# Mutating a nanobody against the chi subunit of DNA polymerase III

The target was the chi subunit of DNA polymerase III from Gammaproteobacteria, an accessory protein of bacterial DNA replication. The binding site spanned strand residues, a neighbouring helical face and adjoining loops.

Target sequence: MPPRATEPAAAVATRIEFYVLATAGEAACLATACRLVDKARSQGLSVWIRTTSAAQSAAIDRELWTWRRGSFIAHRIHAPGRRPWPVLIGTGAPPESHRALLLNLADDVPDGFEACSRLIEIVDAREDILAASRARYKVYRDRGFAPSTVRL

Starting nanobody: QVQLVESGGGSVQAGGSLRLSCAASGSSFIPGSMGWYRQAPGKQRELVAAISLGGRTKYADFVKGRFTISRDNAKNTVYLQMNSLKPEDTAVYYCKAIDLYGELSDDDGNYWGQGTQVTVSS

Numbering is sequential along each chain and follows no antibody scheme. All structures and outcomes here were computed, not measured, and may not reflect real binding.

Initially, the binder's CDR1 lay against the target's strands, CDR2 met target Glu127 and Leu130, and CDR3 covered the surface around target Arg134 and Tyr137. Each round mutated the best nanobody so far, called the incumbent.

## S28R + G55R + Y101F

The S28R + G55R + Y101F variant was predicted to bind far more weakly than the incumbent. Binder Tyr101 had packed against target Phe18, Ser133, Arg134, Tyr137 and Thr149 and hydrogen-bonded to Ser133. Phenylalanine lacks its hydroxyl, while the arginines added bulk and charge where the binder had only grazed the target. No reliable binding mode emerged, and the three mutations could not be separated.

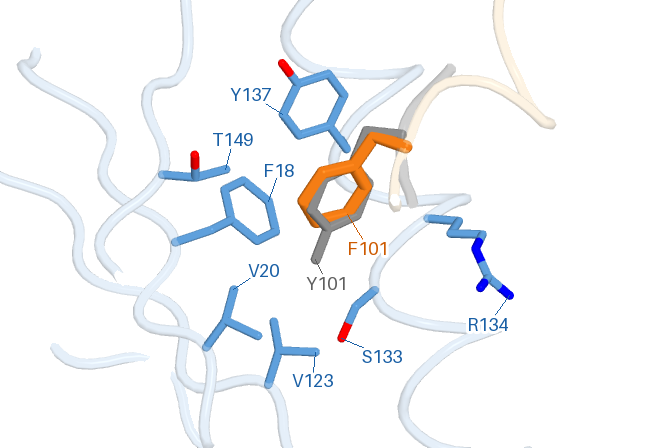
Y101F near target Phe18, Ser133 and Tyr137, with the old side chain gray, the new one orange and target residues blue. Throughout, dashed lines are the polar contacts of just the one model drawn; the text goes by what most predictions agree on, which may be fewer bonds.

## L100V

The predicted outcome of L100V for target engagement was a loss. Leu100, in CDR3, had rested against target Val20, Leu130 and Arg134, but the variant could not be placed with confidence. The shorter, β-branched valine may have been unable to span that surface.

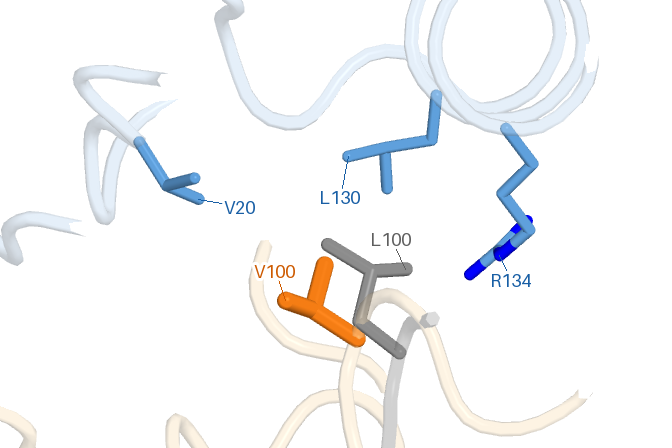
L100V with target Val20, Leu130 and Arg134.

## G54A

With G54A installed, the nanobody was predicted to be a superior binder, and it became the incumbent. The backbone of Gly54, in CDR2, had hydrogen-bonded to target Glu127. Alanine packed against that residue instead, and binder Ser52 also lost its bond to Glu127. The added methyl contact apparently outweighed both losses.

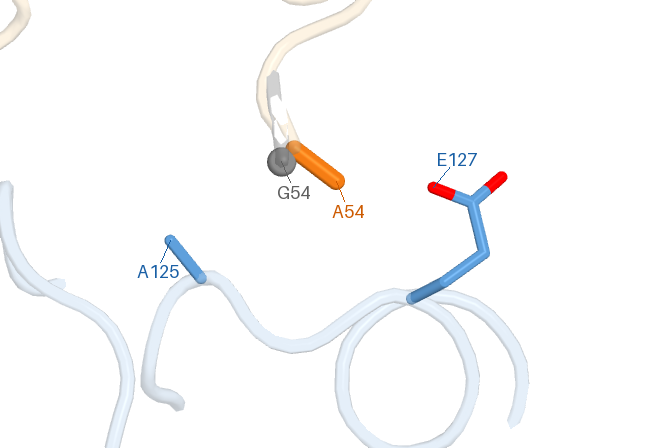
G54A beside target Ala125 and Glu127.

## S28D + R56K + Y101F

Adding S28D + R56K + Y101F was expected to make binding far weaker. Binder Arg56 had formed a salt bridge with target Glu127, and lysine keeps the charge with fewer hydrogen-bond donors. Position 101 again lost its hydroxyl, and an acid appeared where Ser28 had brushed target Thr149. Without a dependable model of the complex, the cause remained unresolved.

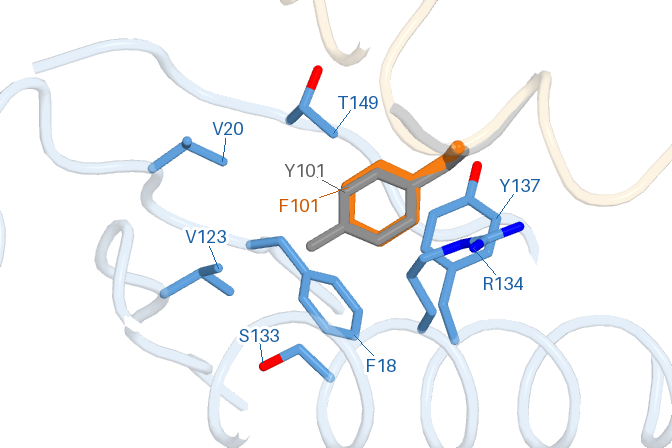
Y101F among target Phe18, Ser133, Arg134 and Tyr137.

## L100R + Y101L + E103S

Predicted binding of the L100R + Y101L + E103S variant fell far below the incumbent's, with no credible binding mode. Binder Leu100 had packed on target Arg134 and bonded to it through the backbone, while binder Glu103 had formed a salt bridge with it. Removing that acid and adding a positive charge plausibly opposed Arg134, although the aromatic ring at position 101 was lost too.

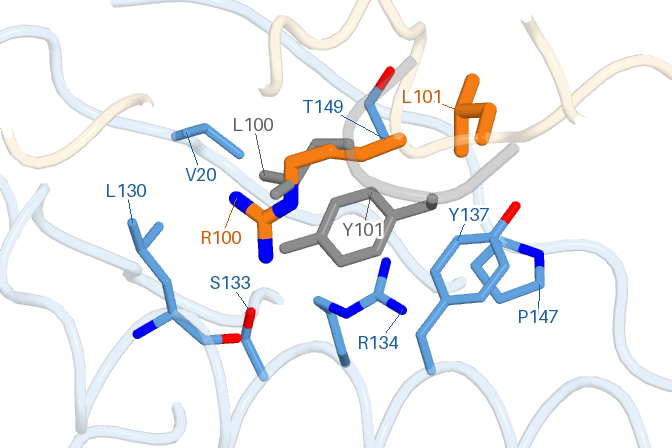
Y101L and L100R laid onto the earlier design's pose, near target Leu130, Arg134 and Tyr137.

## S28V + F29S + Y101M

For S28V + F29S + Y101M, the computed outcome was a large loss, and the nanobody's position became uncertain. Ser28 and Phe29, in CDR1, had made only glancing contact with target Thr149. Replacing the extensively packed Tyr101 with flexible methionine seemed the likelier cause, though removing Phe29 could have disturbed its own loop.

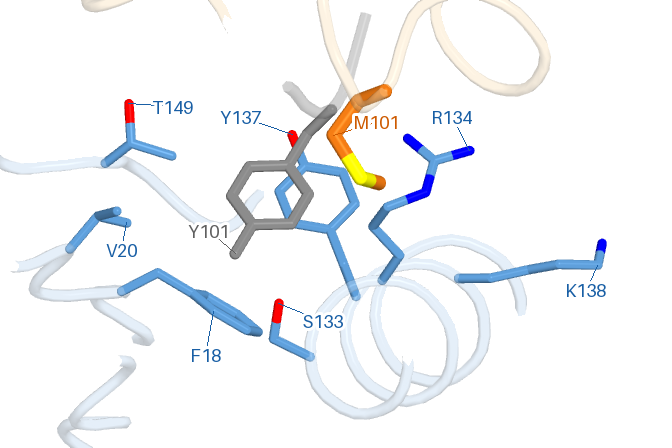
Y101M laid onto the earlier design's pose, near target Phe18, Ser133 and Tyr137.

## Y101H + E103Q + L104Y

With Y101H + E103Q + L104Y, the nanobody was modelled as a far inferior binder and could not be docked reliably. Histidine offered a smaller, more polar ring, and glutamine removed the charge that had paired with target Arg134. Tyrosine added bulk where Leu104 had packed on target Arg134, Tyr137 and Lys138. Any of these could have contributed.

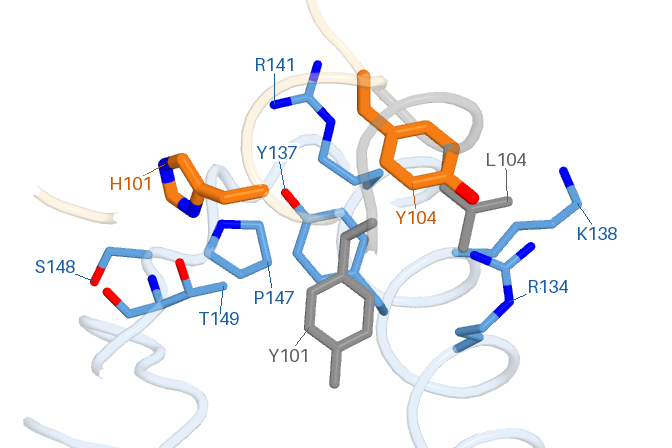
L104Y and Y101H laid onto the earlier design's pose, near target Arg134, Tyr137 and Lys138.

## Y101S

Introducing Y101S alone was expected to weaken binding greatly, and it left no trustworthy binding mode. Serine keeps a hydroxyl but has neither the reach nor the surface of tyrosine. This isolated mutation implied that the large side chain, lodged between the target's strands and helix, anchored the interface.

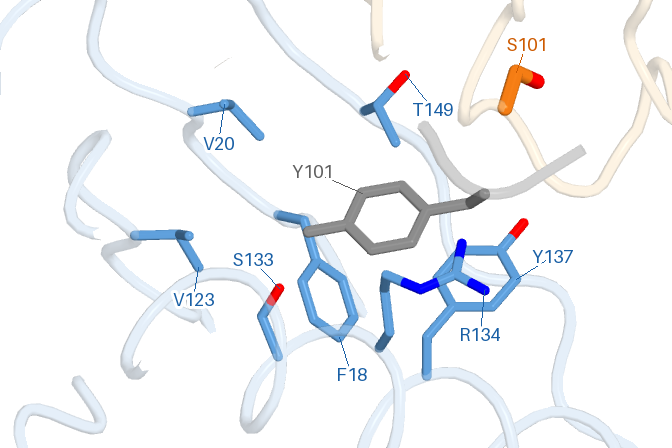
Y101S laid onto the earlier design's pose, near target Phe18, Ser133 and Tyr137.

## S105K

The S105K variant's predicted binding was on par with the incumbent's, so the mutation was not retained. Ser105, in CDR3, had skimmed target Arg141, whereas lysine lay against target Tyr137. This peripheral contact evidently added little.

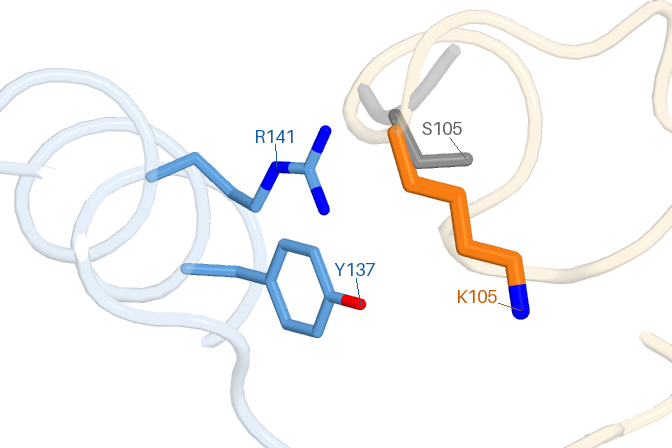
S105K with target Tyr137 and Arg141.

## S28N + I30V + D107E

The modelled outcome of S28N + I30V + D107E was an improvement, and all three mutations were carried forward. Where Ser28 had hardly reached target Thr149, asparagine hydrogen-bonded to both its backbone and side chain and packed on target Ser148. Binder Val30 kept isoleucine's contacts with target Val20 and Thr149 but lost Arg151. Binder position 107 made no lasting contact before or after. An amide, able to donate and accept hydrogen bonds, suits an exposed strand, making Asn28 a plausible but unisolated source of the gain.

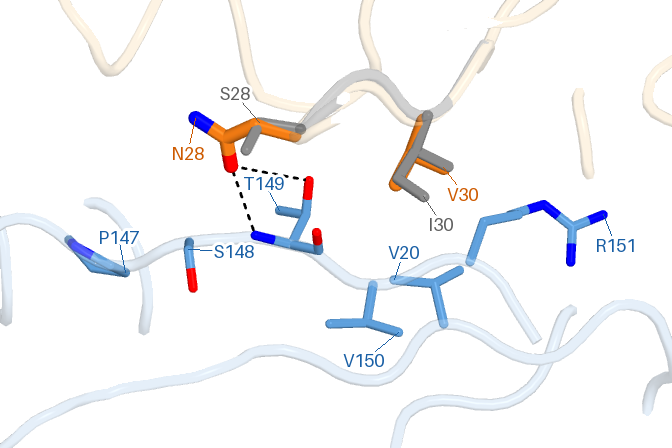
I30V and S28N beside target Val20, Ser148, Thr149 and Arg151.

## A54G

With A54G, the nanobody was predicted to be an inferior binder, so alanine stayed. Glycine restored the hydrogen bonds from binder positions 52 and 54 to target Glu127 but gave up the methyl packing. As in the earlier forward mutation, more hydrogen bonds did not mean better predicted binding.

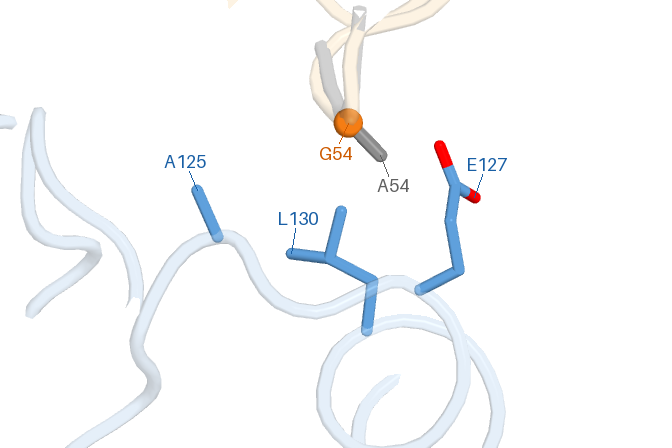
A54G near target Ala125, Glu127 and Leu130.

## L53R + A54G + L104P

Adding L53R + A54G + L104P was expected to tighten binding, and this variant became the incumbent. Binder Arg53 kept leucine's packing on target Leu130 and added a hydrogen bond to the backbone of target Leu21, a combination suited to its long chain and polar tip. Binder Gly54 and Ser52 again bonded to target Glu127.

Pro104 gave up leucine's target contacts, and salt bridges from binder Glu103 and Asp106 to target Arg134 and Arg141, respectively, disappeared. Meanwhile, the backbones of binder Gly26 and Phe29 gained bonds to target Arg151. Since A54G alone had been unfavourable, the benefit presumably came from the other mutations or from the combination.

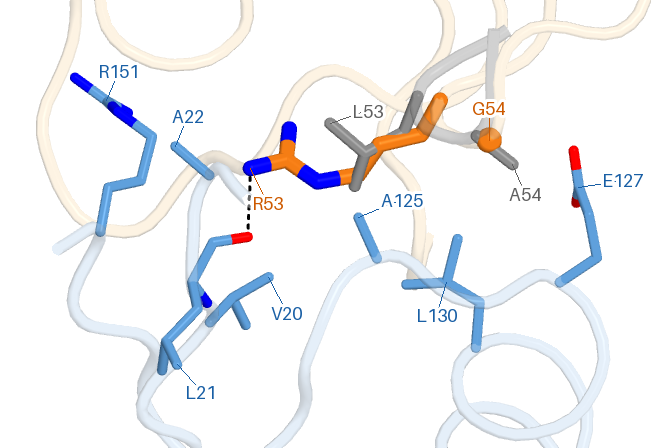
L53R and A54G with target Leu21, Glu127 and Leu130.

## R53W + G54R + Y101Q

The R53W + G54R + Y101Q variant was computed to bind far more weakly than the incumbent, without a convincing binding mode. Tryptophan replaced the arginine that had reached target Leu21, and arginine replaced the glycine beside target Glu127. Losing the ring at position 101 could have sufficed, judging from Y101S, but crowding in CDR2 was also possible.

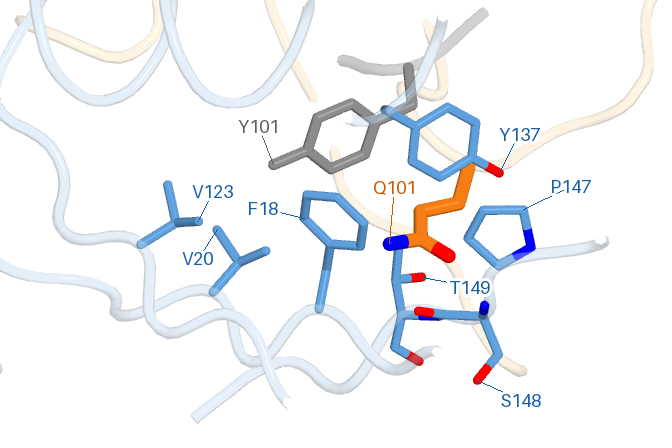
Y101Q laid onto the earlier design's pose, near target Phe18, Val20 and Tyr137.

## G26Y + R53Y + Y101F

The predicted result of G26Y + R53Y + Y101F was a loss. Binder Phe101 kept most of tyrosine's packing but lost target Val20 and the bond to Ser133. Binder Tyr53 preserved arginine's contacts and added packing on target Val20 and Ala125.

Binder Tyr26 and Phe29 no longer bonded to target Arg151, which instead engaged the backbones of binder Ser27 and Ala74, and binder Asn28 lost its bonds to target Thr149. Either this CDR1 rearrangement or the missing hydroxyl could explain the decline. Phenylalanine at position 101 was nevertheless compatible with a defined complex here.

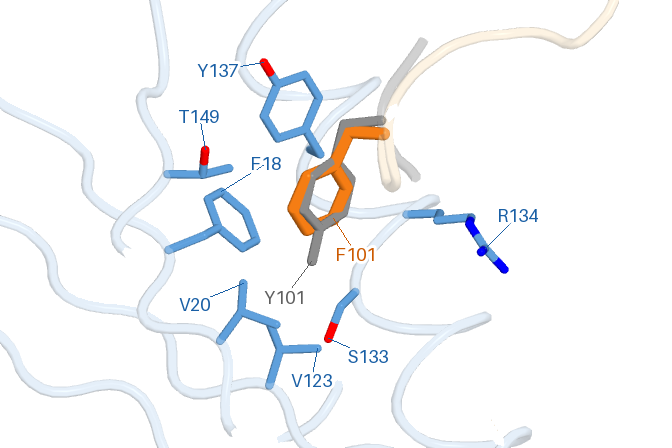
Y101F with target Phe18, Val20, Ser133 and Tyr137.

## V30I

With V30I installed, the nanobody was expected to be an equivalent binder, and valine was kept. Isoleucine packed on target Val20 and Thr149, as valine had, and also reached Arg151. Either branched hydrophobic residue appeared adequate.

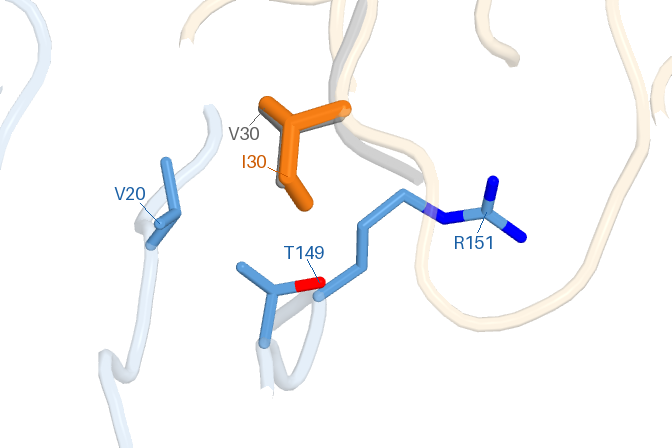
V30I against target Val20, Thr149 and Arg151.

## The final design

The best design arose from L53R + A54G + L104P and differed from the start by S28N + I30V + L53R + L104P + D107E. It was predicted to bind far better than the starting nanobody, although confidence in its interface was moderate.

Final nanobody: QVQLVESGGGSVQAGGSLRLSCAASGSNFVPGSMGWYRQAPGKQRELVAAISRGGRTKYADFVKGRFTISRDNAKNTVYLQMNSLKPEDTAVYYCKAIDLYGEPSDEDGNYWGQGTQVTVSS

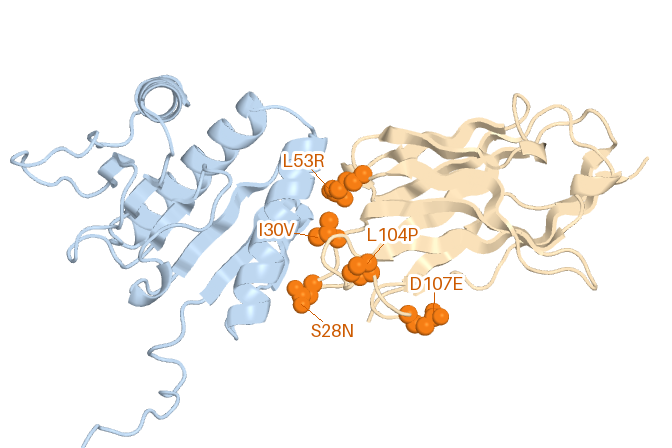
The whole final complex, with the target pale blue, the binder pale orange and side chains that differ from the start as orange spheres.

## What the predictions favoured

Above all, the predictions favoured tyrosine at binder position 101, packed among target Phe18, Val20, Arg134, Tyr137 and Thr149 and bonded to Ser133. Every variant replacing it fared worse, though only serine was tested alone. Beside it, leucine was preferred to valine at position 100.

In CDR1, the best design presented Asn28 and backbone hydrogen bonds to target Thr149 and Arg151, with valine or isoleucine at position 30 covering target Val20. In CDR2, it placed a long side chain with a polar tip at position 53, between target Leu130 and Leu21. Binder Ser52 and Arg56 engaged target Glu127 around a small residue at position 54, where alanine was favoured in single comparisons although the best combination carried glycine. Framework Asn73 and Asn76 added bonds to target Ala22 and Arg151, respectively, but were never varied.

The predictions argued against shrinking binder positions 100 and 101 and, less certainly, against bulk at positions 26, 54 and 55. Contacts from binder positions 103 to 106 appeared dispensable when the rest of the interface compensated.